# Reading the interface of a minibinder for a UPF0102 protein

The starting design was a 72-residue minibinder aimed at the UPF0102 protein CVT95_12795 from Bacteroidota, whose sequence here may represent one domain. All structures and binding outcomes below were computed, and none was measured.

Target sequence: MIHKQIIGKKGEQLAVDYLISNNYKICHKNWRKGKDEIDIIALEDDFIIFVEVKTRTSDFFGQPESFVNQRKQENMIRAANAYVEEKDIDKEVRFDIISIILSNNKTSLKHIKDAFNALS

Starting binder sequence: QEEEEEEEERALRALRAFYAENQGSGNVEFVFTLKEIKAALKYLKSNGFIDPPFINFLKSFYSLLLEALEAQ

Structure prediction before any mutation:
């Protein structure tokens, strides 16, 4: 349990460092509004980007790496709308996934841009 | 000597992969081993390379992989 929490936190930090190394500006980490939470909020060019970070090990059973269930999508969309309104953001909104998989002495990071949108 | 050359080649492969993946506008994917990350960090330090965001990225990659291995 505690090791999975540490791996999750390190996965989020890896995602933050990846984004910074690719010239994203980090606006917030673990931003909360009510019950909704966004792992990372970042800026790239004309976009405000809401990022979900998924960290899995080789013994994890779950959905495809790009999967975010509809309830989670709705929660993220709700949180993103609140953030945009609160901060008076005038940029285009994008939802991304960063998937981190730890297996066989390897670590993979995949950045899936525009993974879902508010119109779905 | 031969091990040092292999370690340097491992570092250069990791660095080339990183820069190649960052050229496109599509989805990005990196797959690195512990040995590759370690070699890249050693190579950058030995050659005086200073790019804090990139170095921090590699350090976070290394730290996460070490934690996962210790959990096994």
């Amino acid at each position: 349990m505690i090791h999975k929490q540490i791996i999750g936190k390190k996965g989020e930090q890896l995602a933050v460092d990846y984004l910074i190394s690719n010239n994203y500006k980090i606006c917030h980490k673990n931003w909360r509004k009510g019950k909704d939470e966004i792992d990372i909020i970042a800026l790239e060019d004309d976009f405000i980007i809401f990022v979900e970070v998924k960290t899995r090990t080789s013994d994890f059973f779950g959905q495809p790496e790009s999967f975010v269930n509809q309830r989670k999508q709705e929660n993220m969309i709700r949180a993103a709308n609140a953030y945009v309104e609160e901060k008076d953001i005038d940029k285009e909104v994008r939802f991304d996934i960063i998937s981190i998989i730890l297996s066989n002495n390897k670590t993979s990071l995949k950045h899936i841009k525009d993974a879902f949108n508010a119109l779905s | 000597q031969e091990e040092e050359e292999e370690e340097e080649e491992r570092a250069l492969r990791a660095l080339r992969a990183f820069y190649a993946e960052n050229q496109g506008s599509g989805n990005v994917e990196f797959v690195f081993t512990l040995k590759e990350i370690k070699a890249a960090l050693k190579y950058l330090k030995s050659n005086g390379f200073i790019d804090p965001p990139f170095i921090n990225f590699l350090k976070s990659f290394y730290s996460l992989l070490l934690e996962a291995l210790e959990a096994q």

The binder met the target along a strand and a helix. Binder residues V28 to F32 ran beside the target strand, making backbone hydrogen bonds to target H111, L109 and T107. Binder helix 3 lay along a target helix, with F57, F61 and L64 against a largely nonpolar surface that included target I7, L14, Y18, L102 and L109. Binder S60, S63 and E67 hydrogen-bonded to target D17, K10 and H3, respectively.

Each variant was built on the best design so far, called the reference, and compared with it. All mutations were in the binder.

## 1. E29R, F32L and L34V

On the binder strand, E29 rested against target K110 and F32 made a backbone hydrogen bond to target T107. L34, in helix 2, grazed target N105.

The variant ranked lower and was dropped. R29 formed a salt bridge with target E65 but brought positive charge close to target K110. L32 kept its backbone bond, and V34 gained one to target N105. Charge repulsion or the loss of the aromatic ring may have outweighed the gains.

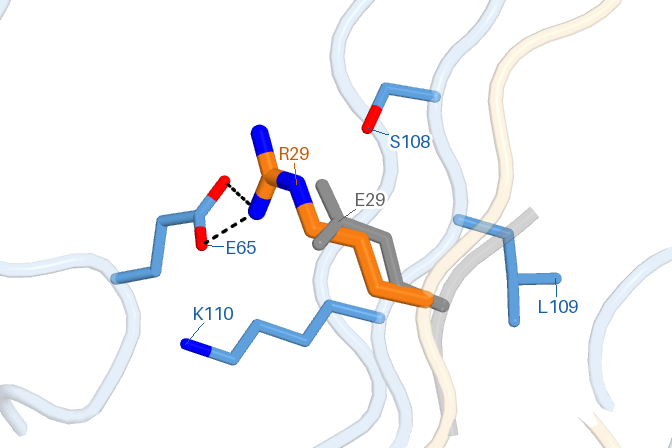
E29R is shown near target E65 and K110, with the old side chain in gray, the new one in orange and target residues in blue. Each close-up shows one of several predicted models, with close polar atoms joined by dashes; only those that persist from model to model count as bonds in the text.

## 2. L64H

L64, in helix 3, nestled against target I7, K10 and L102.

Histidine was predicted to be severely damaging and was rejected. The binder could no longer be placed reliably, so no new contacts could be read. A flat, polar ring probably made a poor substitute for leucine among these aliphatic side chains.

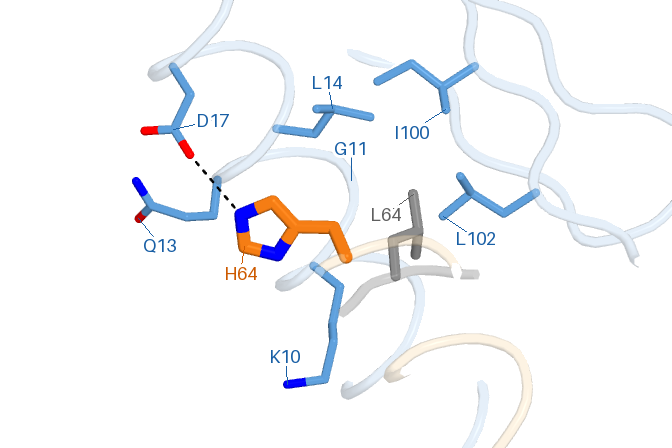
L64H is shown with target residues including K10, L14 and L102.

## 3. F30H, F54M and L65V

F30, on the strand, leaned on target Y18 and bonded to the backbone of target L109. In helix 3, F54 brushed target S21 and L65 lay against target N105 and K106.

The variant ranked about level, and the reference stayed. H30 and M54 kept their predecessors' contacts, while V65 met target T107 instead. Binder N22 and T33 lost contacts. The original side chains seemed replaceable, although opposing effects could have cancelled.

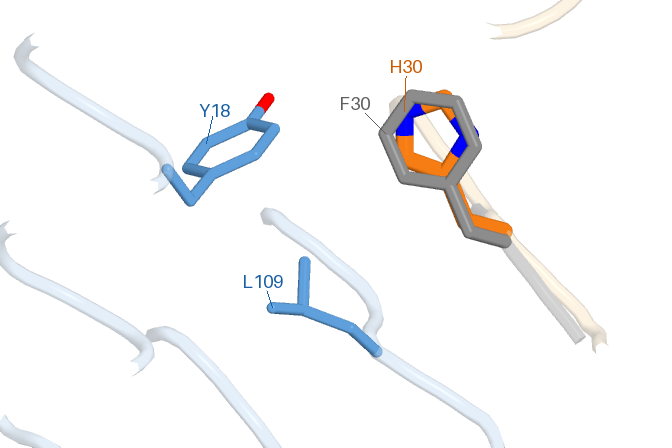
F30H is shown beside target Y18 and L109.

## 4. V31R

V31, on the binder strand, sat against target S108.

Arginine was predicted to be tolerated but was not kept. It only skimmed target T107 and S108, suggesting that a long, charged side chain found room here but no useful partner.

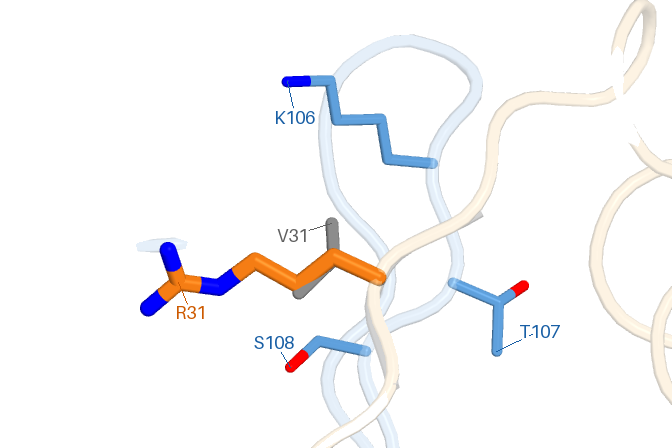
V31R is shown beside target K106, T107 and S108.

## 5. L65A

L65 extended from helix 3 toward target N105 and K106, where a loop joined the target strand.

Alanine came out ahead in the prediction, and this variant became the reference. A65 made only slight contact with target T107, and binder T33 lost its contact with target K106. Removing bulk may have let the helix settle more comfortably. The intermediate-sized valine had brought no gain, but it had been accompanied by other mutations.

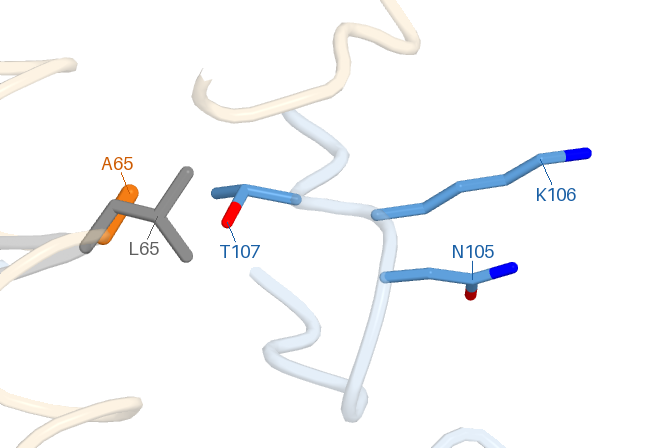
L65A is shown near target N105, K106 and T107.

## 6. N27D

N27, in the loop before the strand, touched target I112 and hydrogen-bonded to the backbone of target K113.

The ranking was essentially unchanged, so asparagine stayed. D27 preserved both interactions, plausibly because aspartate has nearly the same shape and can also accept a hydrogen bond.

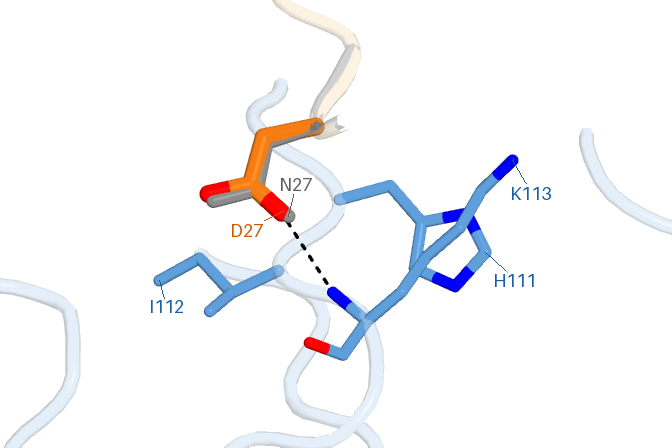
N27D is shown beside target H111, I112 and K113.

## 7. N22K

Binder N22, in helix 1, hydrogen-bonded to the target's own N22.

Lysine was expected neither to help nor to hurt and was left out. K22 bonded to the backbone of target S21 instead, apparently an even trade between polar contacts.

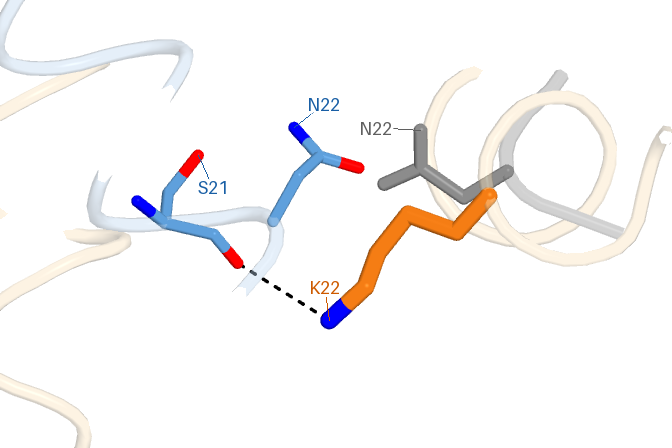
Binder N22K is shown near target S21 and N22.

## 8. N56R

N56, in helix 3, only just reached target D17.

The variant ranked alongside the reference and was set aside. R56 made fuller contact with target D17, but no salt bridge appeared. Bringing opposite charges together was evidently not enough here.

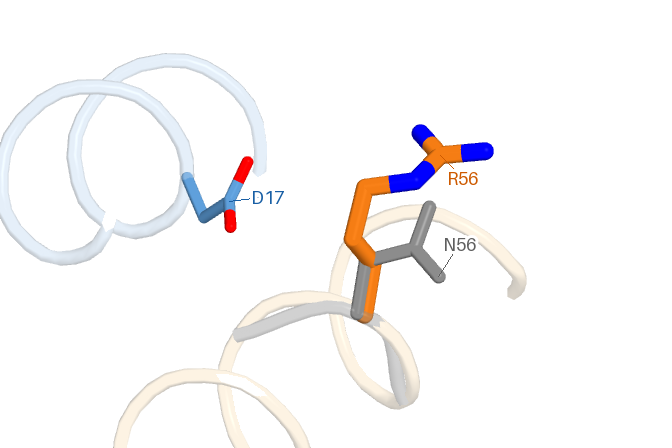
N56R is shown with target D17.

## 9. V28D

V28, just before the strand, touched target Y18 and made a backbone hydrogen bond to target H111.

Aspartate came out even in the prediction and was not adopted. It kept those interactions and added a hydrogen bond to target Y18, while binder G26, N27 and T33 also gained contacts. The cost of drawing a charged group away from water may have offset these additions.

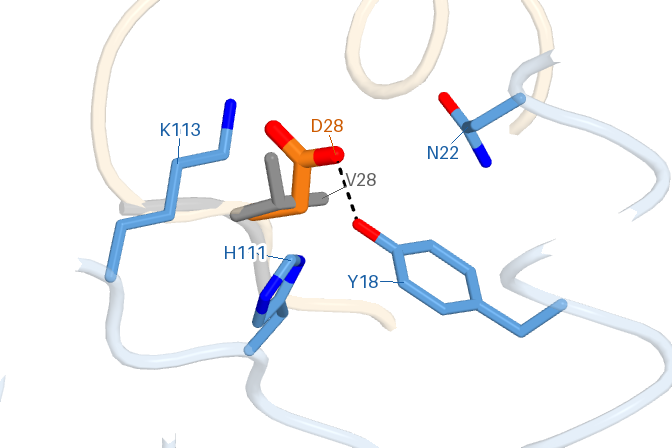
V28D is shown with target Y18, N22, H111 and K113.

## 10. A71Q

A71, near the end of helix 3, lay against target H3.

This mutation made no clear difference to the ranking, and alanine remained. Q71 kept the contact and added a hydrogen bond to target H3. At a helix end, such a bond may be little better than one made with water.

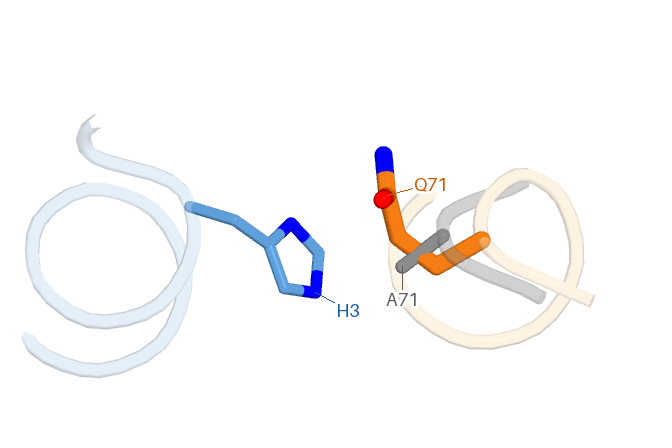
A71Q is shown beside target H3.

## 11. G26E, N27Q and S60Q

In the loop, G26 grazed target K113, while N27 bonded to that residue's backbone and touched target I112. S60, in helix 3, sat against target L14 and hydrogen-bonded to target D17.

The variant ranked far worse and was discarded. E26 made a backbone bond to target K113, but Q27 lost its hydrogen bond and Q60 scarcely met target L14 and D17. Along helix 3, binder S63 and E67 lost hydrogen bonds and L64 left target I7, despite new contacts that included a salt bridge from binder E67 to target K10. Glutamine at position 60 may have displaced the helix, though the loop mutations could also have been responsible.

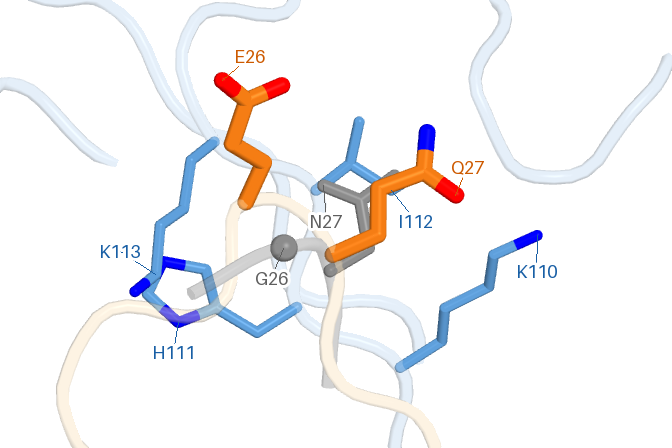
N27Q and G26E are shown near target K110, H111, I112 and K113.

## 12. E21N

E21, in helix 1, had no lasting contact with the target.

Asparagine was predicted to be neutral and was not retained. It also stayed clear of the target, so removing this charge appeared to matter little.

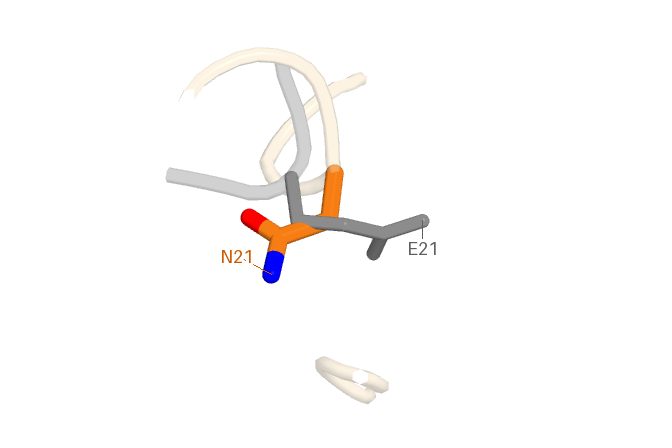
E21N is shown with no target residue close enough to draw.

## 13. E29Q, F30H and E67P

On the strand, E29 touched target K110 and lay near the like-charged target E65, while F30 met target Y18 and L109. E67, in helix 3, hydrogen-bonded to target H3 and lay against target I6, I7 and K10.

The combination came out far behind in the prediction and was rejected. No dependable binding arrangement emerged. E67P was the likeliest cause, since proline disrupts helical hydrogen bonding and F30H had appeared in a tolerated variant. It was not tested alone, however.

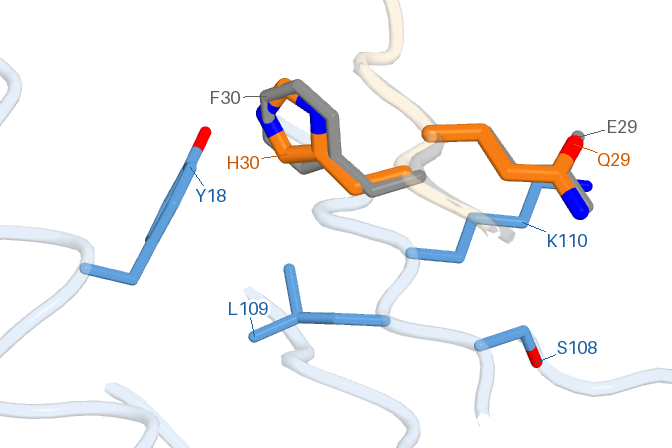
F30H and E29Q are shown with target Y18, S108, L109 and K110.

## 14. F32L, F54L and F57Q

F32, on the strand, bonded to the backbone of target T107. In helix 3, F54 lightly touched target S21, and F57 spread across target L14, D17 and Y18.

Together these mutations were expected to hurt, and the reference stood. L32 and L54 kept the earlier contacts. Q57 gained a hydrogen bond to target S21 but lost target L14, and binder S60 sat less closely against target D17. Reduced nonpolar coverage was a plausible cause, although F32L had also been present in the lower-ranked first variant.

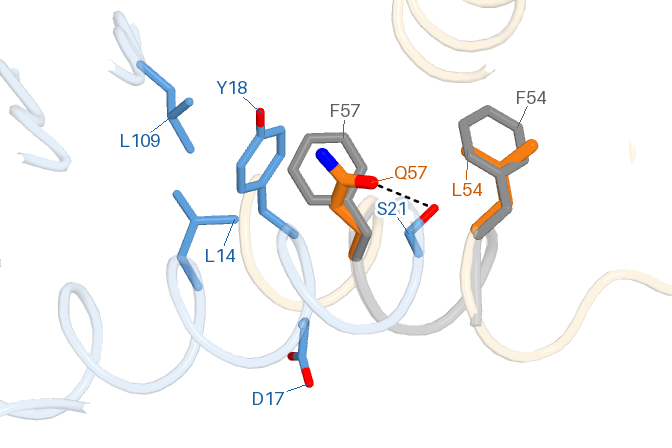
F57Q and F54L are shown near target L14, D17, Y18 and S21.

## 15. S25G, V28P and I37L

In the loop, S25 brushed target K113, while V28 touched target Y18 and bonded to the backbone of target H111. I37, in helix 2, made no persistent target contact.

This variant ranked higher, and all three mutations entered the reference. Neither G25 nor L37 held a target contact. P28 kept the backbone bond, which proline can accept through its carbonyl, and rested against target H111 instead of Y18. Binder N27 also met target H111, and binder E67 formed a salt bridge with target K10. Proline may have stiffened the approach to the strand, but its contribution was not isolated.

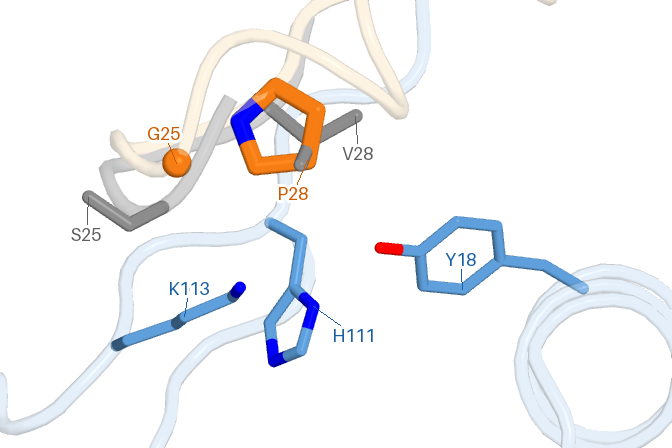
V28P and S25G are shown near target Y18, H111 and K113.

## 16. F30Y

F30 now lay against target Y18 and L109 and retained its backbone bond to the latter.

Tyrosine ranked neither better nor worse, so phenylalanine stayed. Y30 made the same contacts, while binder E67 exchanged its salt bridge for contact with target I7. Together with the tolerated histidine variant, this suggested that the site accepted several kinds of ring.

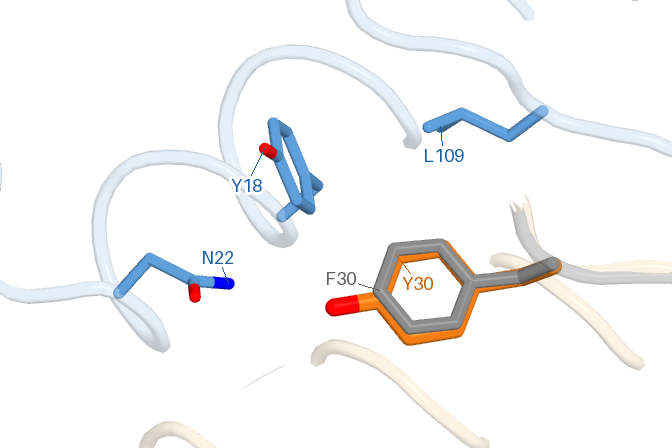
F30Y is shown beside target Y18, N22 and L109.

## 17. A14V

A14, in helix 1, made no sustained contact with the target.

Valine was predicted to be advantageous and was carried forward. It did not engage the target either. Elsewhere, binder F18 reached target S21, P28 moved its side-chain contact from target H111 to K113, F30 drew back from the side of target L109, and E67 lost its salt bridge. These shifts did not clearly explain the gain, which may have arisen from packing within the binder.

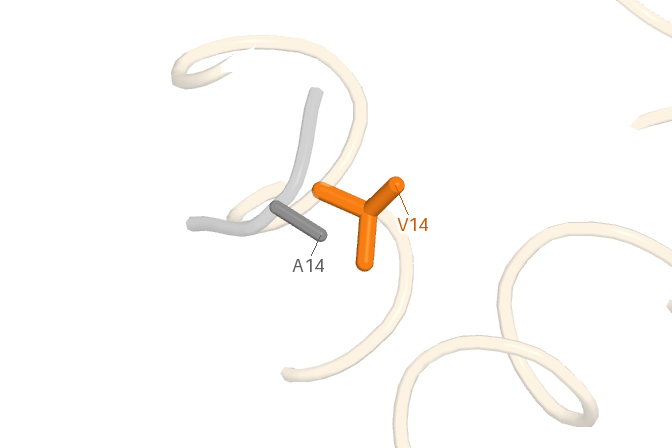
A14V is shown with no target residue near enough to appear.

## 18. F61L

F61, in helix 3, spanned target L14 on the helix and target T107, S108 and L109 on the strand.

Leucine ranked worse and was not kept. It held target L14 and T107 but lost S108 and L109, and the return of the salt bridge at binder E67 did not compensate. The larger ring was probably needed to fill this space.

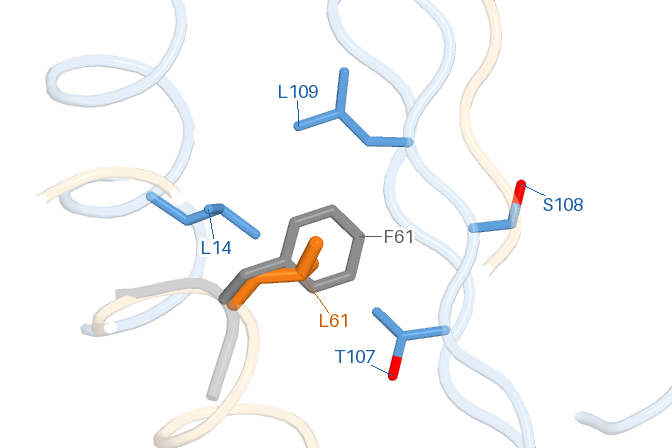
F61L is shown against target L14, T107, S108 and L109.

## The final design and what the target wants

The best design was variant 17, carrying A14V, S25G, V28P, I37L and L65A. It ranked far higher than the start, and its interface was predicted with confidence.

Final binder sequence: QEEEEEEEERALRVLRAFYAENQGGGNPEFVFTLKELKAALKYLKSNGFIDPPFINFLKSFYSLALEALEAQ

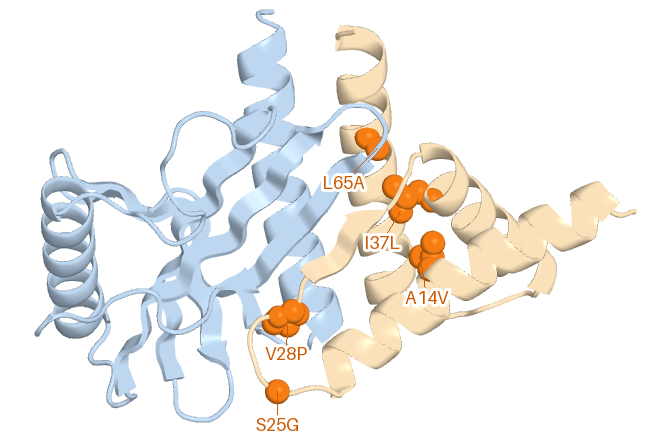
The final complex is shown with the target in pale blue, the binder in pale orange and the side chains that differ from the start as orange spheres.

The predictions favored a binder that paired its backbone with target T107, L109 and H111 and covered the neighboring nonpolar surface with helix 3. Single mutations supported phenylalanine over leucine at binder position 61, leucine over histidine at 64, and alanine over leucine at 65. Combined mutations suggested, less firmly, keeping binder F57 against target L14 and Y18, a small polar S60 beside target D17, and E67 near target H3 and K10.

On the binder strand, position 30 accepted different aromatic rings and position 31 tolerated arginine, whereas every variant that replaced E29 or F32 came out behind, always with other mutations present. The preceding loop suited a short hydrogen-bond acceptor at 27 and proline at 28, the latter alongside G25 and L37. Valine at 14 was favored despite lying outside the interface.

The predictions argued against shrinking or making polar the central side chains of binder helix 3, and probably against putting proline at 67. New polar contacts at binder positions 22, 28, 56 and 71 brought no predicted benefit, so adding contacts was a poor guide to improvement.